# Designing a minibinder for an Annadreamyvirus serine/threonine kinase

Target kinase sequence: MQQLQITSATRIGNREDAQTVAEWDWDSNGFPEGWYYEGEGAQRLVLLSPDGVIYKKEKPGEHQVNVDEYLNYLRTRKVPVKNWRVPRTSLYTIGYESVIAMEYVEGKFDIECQRYGKGYNQECSCNQTPCTAWEWEKPTTLWDIIDLSETNILIEDDGTRVLIDIVA

Starting binder: DDDDDEVLVAILILERIFQRMAKKGKLSADELESYMKKLSKLAAKHKKGDSDALDELEDFIDDFAKPFGIPNFSSLDDILDFL

Computed backbone of the complex, before any changes:
């Protein structure tokens, strides 16, 4: 008999850490012991666990952002693109809250070059001369599936570009 | 191991799929409301420990997939490929 398999058999993170993130109080005077602030966007707080895993918590009033990201992850992992990847991602449900656990990726943000991709920057603030952002092409197979208008890109030491925020 | 509740994750994912389909005009507002109510009921059954909830979810997915030309449910991946 076939079982429904929505979540990957190989997971990143764990439910205990996801519960710590879900239960973290926005009014608290700090993060849980051993956890680090990694970043923040308009919709979510990003924490780094003691085990080196990224967790994303939705800000008050935001909902379904983590489910959307996980849905996009499921769609993108079917379409491998050379020199591009999405970090391994898991979704945890704690009550009716959803928490993303994501592979931590070391790399340099390509944030100053992300806005236009190629061809629009004559003087790019990425401190490269000439700016090489225009030399890469957005992989349409990924962007068409995700329908992204903007995302953060990390560049690993081997030149692989990693999409760490795939929520539209 | 402490695994996530795969039934609840499946329901959350399906809810987002239906909402995206409705925004793209692939579901009417009435169809969306009907499907969301069915999923909410299945989530409630599952949280009460009703052992029928998984089988009912699988039947719901199979019934949903038929109108889109997916002859038998084999995985959520098949539905994701359609969308």
């Amino acid at each position: 008999m076939q079982q429904l398999q929505i979540t990957s058999a190989t997971r990143i993170g764990n439910r205990e850490d996801a519960q710590t993130v879900a239960e973290w109080d926005w009014d608290s005077n700090g993060f849980p012991e051993g956890w680090y602030y990694e970043g923040e966007g308009a919709q979510r707080l990003v924490l780094l666990s003691p085990d080196g895993v990224i967790y994303k918590k939705e800000k008050p009033g935001e909902h379904q952002v983590n489910v959307d990201e996980y849905l996009n992850y499921l769609r993108t992992r079917k379409v491998p693109v050379k020199n591009w990847r999405v970090p391994r991602t898991s979704l945890y449900t704690i009550g009716y809250e959803s928490v993303i656990a994501m592979e931590y990726v070391e790399g340099k943000f390509d944030i100053e070059c992300q806005r236009y991709g190629k061809g629009y920057n004559q003087e790019c603030s990425c401190n490269q001369t000439p700016c090489t952002a225009w030399e890469w092409e957005k992989p349409t197979t990924l962007w068409d599936i995700i329908d992204l208008s903007e995302t953060n890109i990390l560049i690993e030491d081997d030149g692989t570009r990693v999409l760490i925020d795939i929520v539209a | 191991d402490d695994d996530d509740d795969e039934v609840l994750v499946a329901i959350l994912i399906l809810e987002r799929i239906f909402q995206r389909m409705a925004k793209k005009g692939k579901l009417s507002a009435d169809e969306l409301e009907s499907y969301m109510k069915k999923l909410s009921k299945l989530a409630a059954k599952h949280k009460k420990g009703d052992s029928d909830a998984l089988d009912e979810l699988e039947d719901f997915i199979d019934d949903f997939a038929k109108p889109f030309g997916i002859p038998n449910f084999s995985s959520l991946d098949d539905i994701l490929d359609f969308l």

All structures and binding outcomes here were estimated by computation, and none has been measured.

## Round 1: Arg16Leu + Leu76Ile

With Arg16Leu + Leu76Ile, the starting design remained the better predicted binder. The variant could not be placed reliably on the target. In the binder's first helix, Arg16 had lain against target Gln64, Val67 and Asp68, forming a salt bridge with the aspartate, while Leu76 in the fourth helix met target Ile6. Leucine cannot make that salt bridge, a plausible cost, though neither change was tested alone.

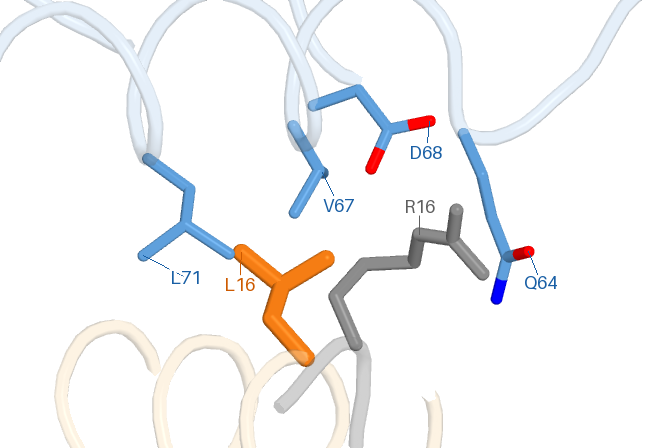
Arg16Leu, overlaid on the earlier pose, near target Gln64, Val67, Asp68 and Leu71, with the old side chain gray, the new one orange and target residues blue. The close-ups each come from a single predicted structure, whose polar contacts are dashed; only those that persist from model to model count as bonds in the text.

## Round 2: Val9Met + Gln19Thr

The Val9Met + Gln19Thr variant was predicted to bind about as well as the start. Binder Met9 kept valine's contacts with target Ile6, Thr7 and Leu91 and reached Thr93, while the shorter Thr19 lost glutamine's hydrogen bond to target Gln64. These effects may have cancelled, or both been small.

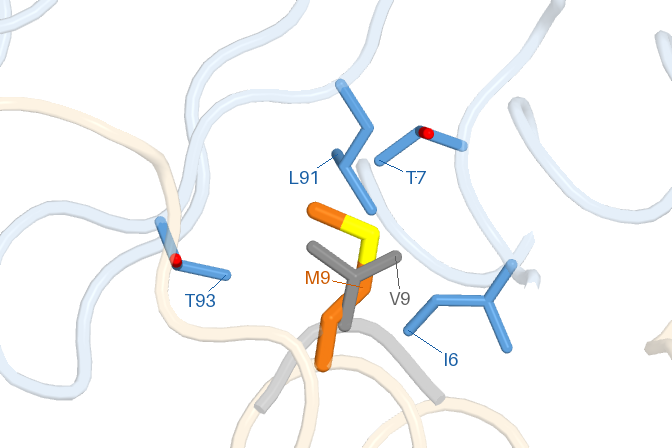
Val9Met with target Ile6, Thr7, Leu91 and Thr93.

## Round 3: Ile13Leu

The predicted effect of Ile13Leu was stronger binding, and the variant became the best design so far. Isoleucine, in the binder's first helix, had rested on target Leu71; leucine also engaged Tyr70 and Leu74. Moving the branch farther from the backbone apparently fitted this hydrophobic helix face better.

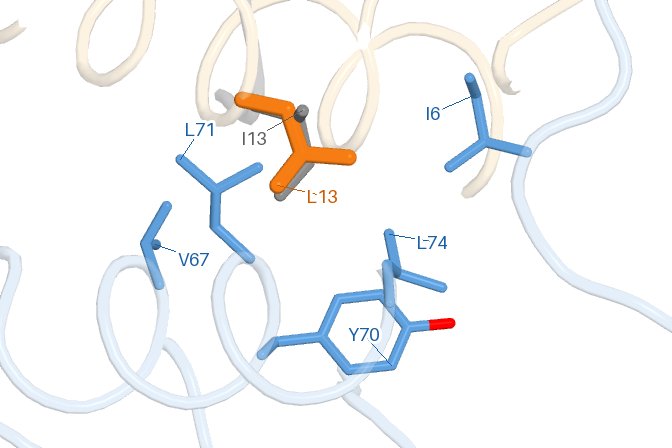
Ile13Leu with target Tyr70, Leu71 and Leu74.

## Round 4: Leu13Met + Arg20Asn

When Leu13Met + Arg20Asn was introduced, the modelled complex was far weaker, with no dependable placement. The pair replaced the binder's well-seated leucine with a more flexible chain and removed Arg20, which had made a salt bridge to target Asp68, a hydrogen bond to Asn72 and contact with Leu71. Either could have been responsible.

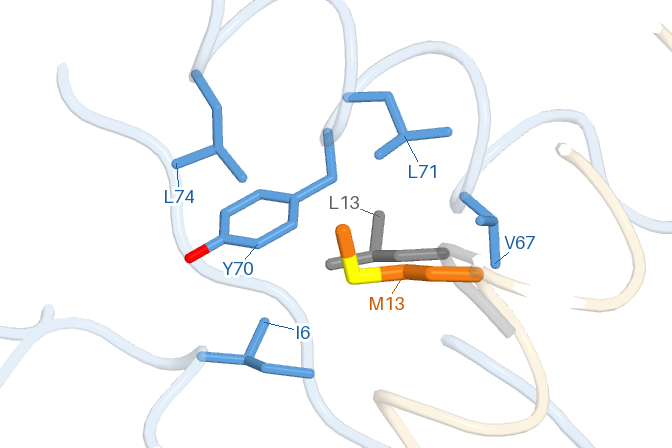
Leu13Met with target Tyr70, Leu71 and Leu74.

## Round 5: Gln19Tyr

Gln19Tyr was a large loss for predicted binding, leaving the binder's position uncertain. In the best design so far, Gln19 only grazed target Gln64, so lost contacts hardly explain this. Since threonine had been tolerated in round 2, the ring may have been too bulky.

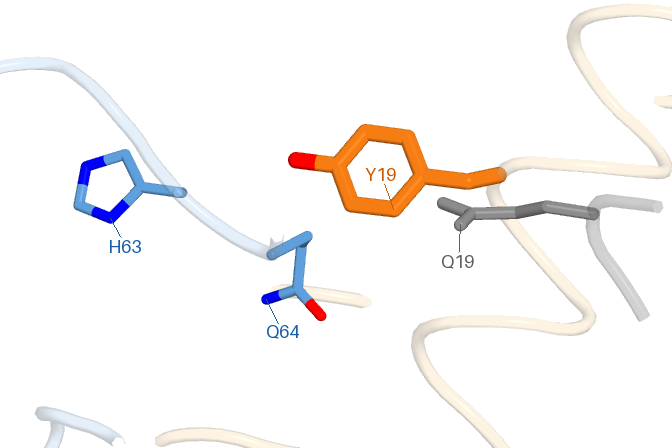
Gln19Tyr beside target His63 and Gln64.

## Round 6: Arg20Lys

The predicted affinity with Arg20Lys roughly equalled that of the best design so far, which stayed unchanged. Binder Lys20 still leaned on target Leu71 but lost the bonds to Asp68 and Asn72. It also avoided arginine's close approach to the like-charged target Arg75, perhaps compensating.

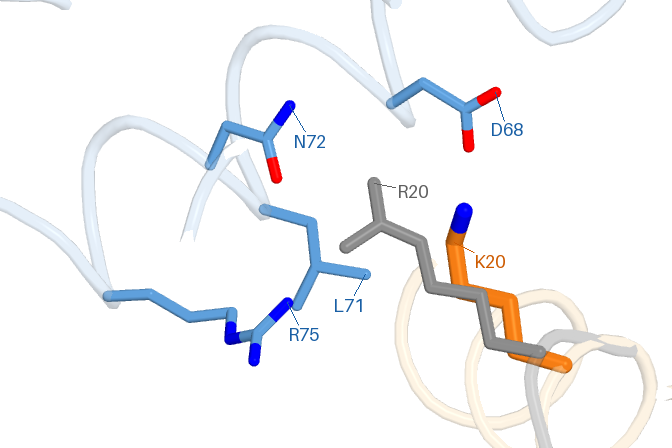
Arg20Lys with target Asp68, Leu71, Asn72 and Arg75.

## Round 7: Ser74Thr

With Ser74Thr, the best design so far was matched in predicted binding and stayed in place. Serine in this binder loop had brushed target Gln2, Gln3 and Leu4, and threonine skimmed just the glutamines. The extra methyl apparently found little to hold.

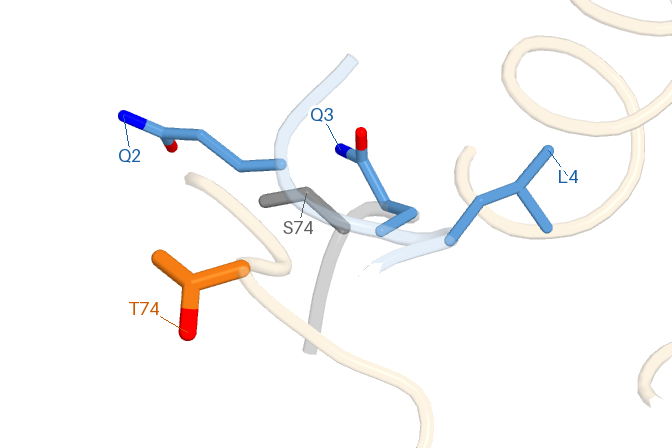
Ser74Thr near target Gln2, Gln3 and Leu4.

## Round 8: Leu76Met + Asp81Leu

The Leu76Met + Asp81Leu variant was expected to bind about the same and was not kept. Binder Met76 covered target Ile6 as leucine had. Leu81 exchanged aspartate's salt bridge with target Lys78 for nonpolar contact with that lysine, suggesting the bridge was dispensable.

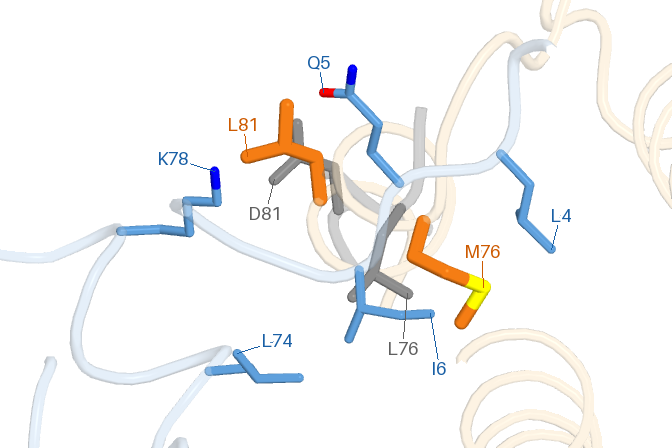
Leu76Met + Asp81Leu with target Ile6, Leu74 and Lys78.

## Round 9: Val9Met

Val9Met, now alone, made predicted binding neither stronger nor weaker and was left behind. The longer binder side chain kept target Ile6 and Leu91 and traded Tyr70 for Thr7 and Thr93. Either hydrophobic residue seemed to serve.

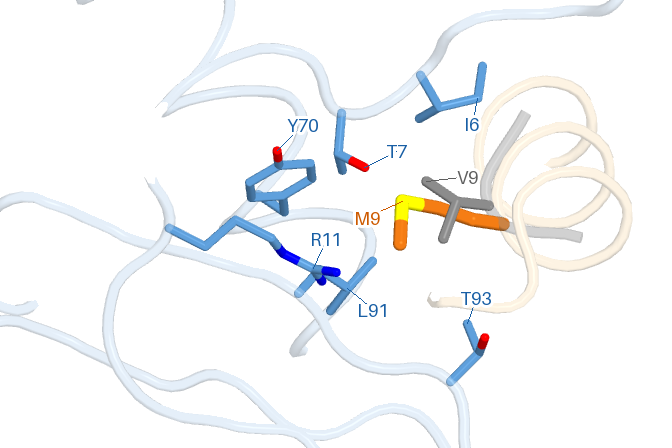
Val9Met with target Ile6, Thr7, Tyr70, Leu91 and Thr93.

## Round 10: Asp5Gln + Arg20Lys + Leu76Val

When Asp5Gln + Arg20Lys + Leu76Val was introduced, the modelled complex was about as tight, so nothing carried forward. Binder Gln5 lost aspartate's salt bridge to target Arg15 but hydrogen-bonded to both the side chain and backbone of Thr93. Binder Lys20 retained the Asp68 salt bridge this time, while the smaller Val76 only brushed target Gln5 and Ile6.

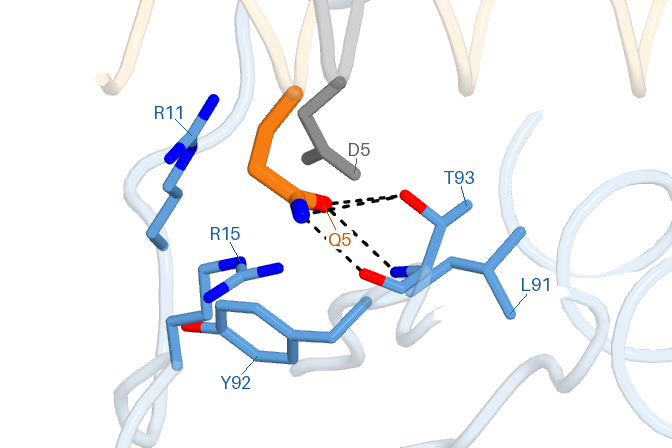
Asp5Gln with target Arg15 and Thr93.

## Round 11: Leu8Met + Ala44Glu + Asp77Glu

Leu8Met + Ala44Glu + Asp77Glu was a large gain for predicted binding, and all three changes were kept. Binder Met8 met target Thr93 as leucine had, and Glu44 in the second helix newly grazed target Tyr96.

The main rearrangement was in the binder's fourth helix. Asp77 had paired with target Lys78; Glu77 instead formed a salt bridge with target Arg77, a hydrogen bond to Thr7 and a backbone-to-backbone hydrogen bond with Ile6. Binder Asp78 took up the pairing with Lys78. Glutamate's extra reach may have tied the target's N-terminal loop to its helix, but no variant isolated that contribution.

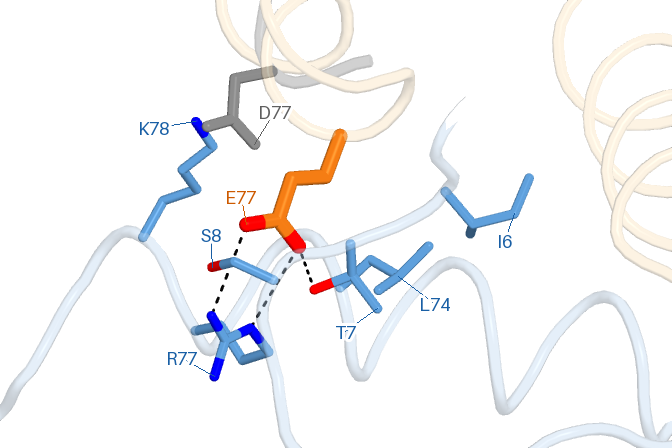
Asp77Glu with target Ile6, Thr7, Arg77 and Lys78.

## Round 12: Arg16His + Glu77Arg

The predicted affinity with Arg16His + Glu77Arg trailed far behind the best design so far, and no trustworthy arrangement emerged. Histidine is shorter than arginine and mostly neutral, a poor partner for target Asp68. Reversing the charge at binder position 77 would put a positive group beside target Arg77 and Lys78. Both changes could have hurt.

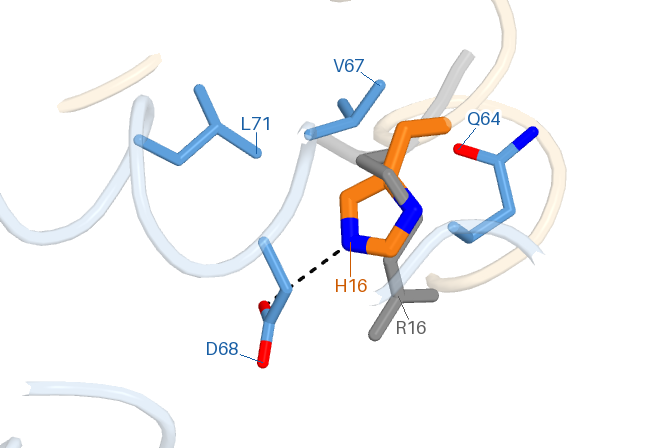
Arg16His with target Gln64, Val67 and Asp68.

## Round 13: Asp4Glu + Glu58Asp

With Asp4Glu + Glu58Asp, the best design so far remained the better predicted binder. Binder Glu4 turned a glancing contact with target Arg11 into a salt bridge. In the third helix, however, Glu58 had lain along target Gln3 and Leu4 and hydrogen-bonded to the Leu4 backbone, whereas Asp58 met only Gln2. Binder Leu54 also lost Leu4, although Ile61 gained it. Disturbing this segment may have outweighed the new bridge.

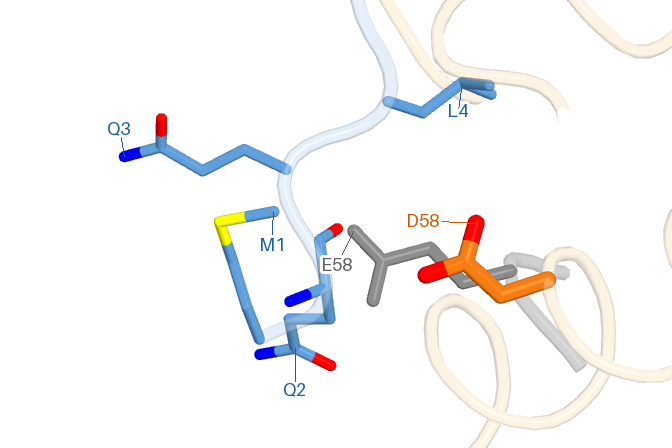
Glu58Asp with target Gln2, Gln3 and Leu4.

## Round 14: Pro71Lys + Leu83Met

The Pro71Lys + Leu83Met variant was predicted to bind better and became the best design so far. Neither binder loop position had made steady contact before, and afterward there was only a faint touch between Met83 and target Arg75. The contacts do not explain the gain.

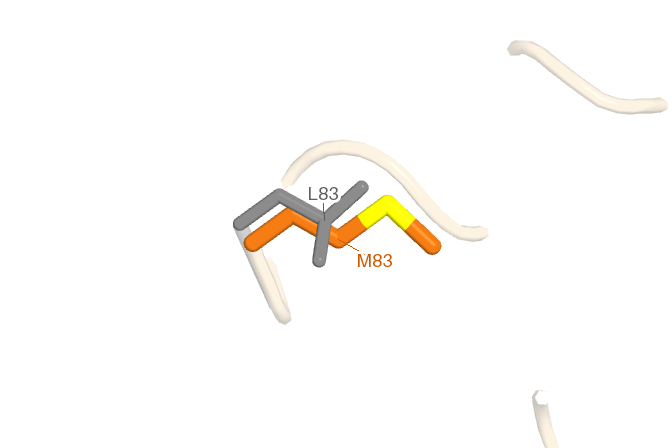
Leu83Met, with no target residue close enough to be drawn.

## Round 15: Asp5His + Leu54Phe

The computed effect of Asp5His + Leu54Phe was weaker binding, and neither change was kept. Binder position 5 went from grazing target Thr93 to grazing Gln3 and Leu4. Phe54, in the third helix, added target Gln3 to leucine's contact with Leu4. Binder Leu57 and Ile61 also gained Leu4, but Ala10 lost it and Leu13 lost target Leu74. The ring may have shifted the target's N-terminal segment unfavorably.

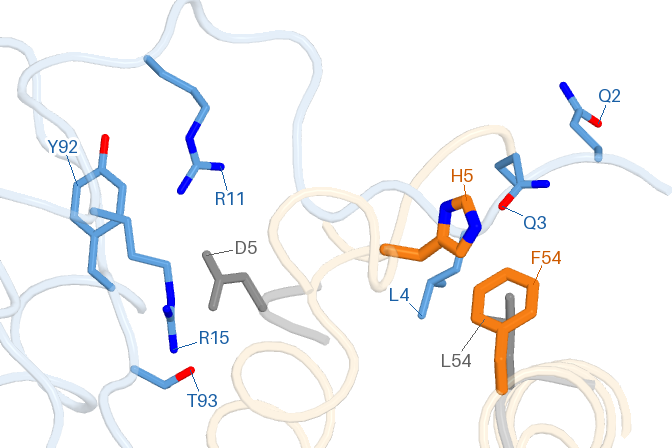
Leu54Phe + Asp5His with target Gln3, Leu4 and Thr93.

## Round 16: Asp3Thr + Asp5His

When Asp3Thr + Asp5His was introduced, the modelled complex was essentially as tight, and neither change was kept. Binder position 3 had no steady contact either way. His5 now hydrogen-bonded to the backbone of target Leu91 and lay against Tyr92. Its tolerance here points toward Phe54 in the previous round, though binder Leu13 lost target Leu74 in both variants, so that loss was probably not the cause.

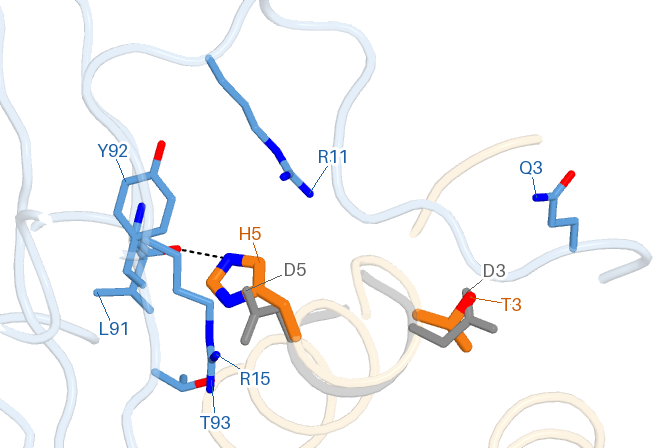
Asp5His + Asp3Thr with target Leu91, Tyr92 and Thr93.

## Round 17: Glu58Ile

Glu58Ile was about neutral for predicted binding and was not kept. Binder Ile58 gave up the hydrogen bond to the target Leu4 backbone but stayed against that residue and reached Gln2. Set beside Asp58, this suggests that covering Leu4 mattered more than the hydrogen bond.

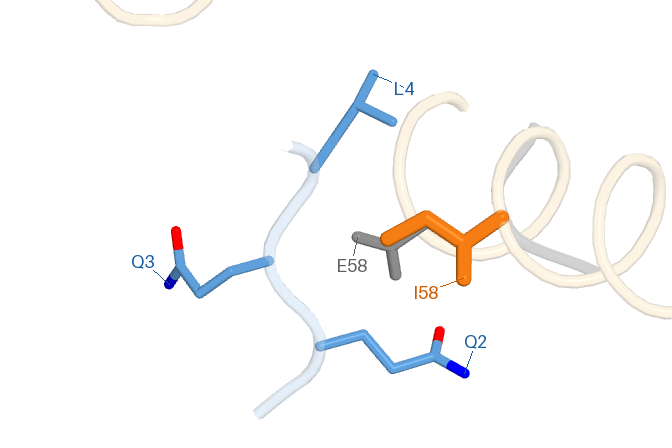
Glu58Ile with target Gln2, Gln3 and Leu4.

## The final design

The overall best came from round 14 and carried Leu8Met + Ile13Leu + Ala44Glu + Pro71Lys + Asp77Glu + Leu83Met. It was predicted to bind far better than the start, with a confidently modelled interface.

Final binder: DDDDDEVMVAILLLERIFQRMAKKGKLSADELESYMKKLSKLAEKHKKGDSDALDELEDFIDDFAKPFGIKNFSSLEDILDFM

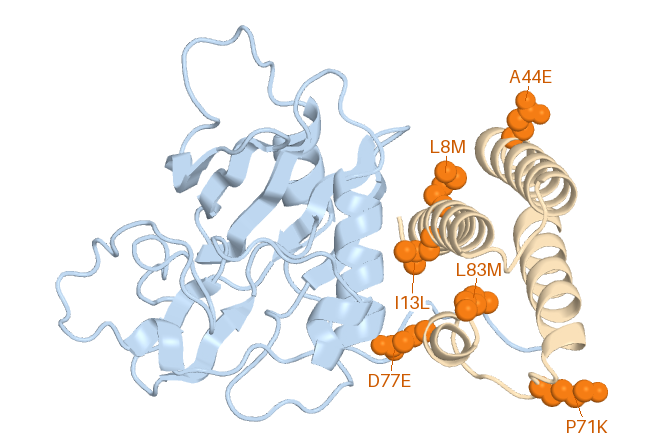
The final complex, with the target pale blue, the binder pale orange and side chains that differ from the start as orange spheres.

## What this target wants

The predictions favor hydrophobic cover for the target's helix face at Val67, Tyr70, Leu71 and Leu74, supplied by binder Leu12, Leu13, Ile17 and Leu80. Leucine over isoleucine at position 13 was the only gain traced to a single change. Alongside, they favor binder Arg16 facing target Asp68, and arginine or lysine at position 20.

Along the target's N-terminal loop, they favor moderately sized hydrophobic side chains at binder positions 9 and 76 against Ile6, and Leu54 with glutamate or isoleucine at 58 against Leu4. They also favor binder Glu77, which linked that loop to target Arg77, though it arrived with other changes.

In the binder, the predictions argue against tyrosine at 19 and, less directly, phenylalanine at 54. Leucine or histidine at 16, methionine at 13, asparagine at 20, aspartate at 58 and arginine at 77 also warrant caution, although each was tried only alongside another change.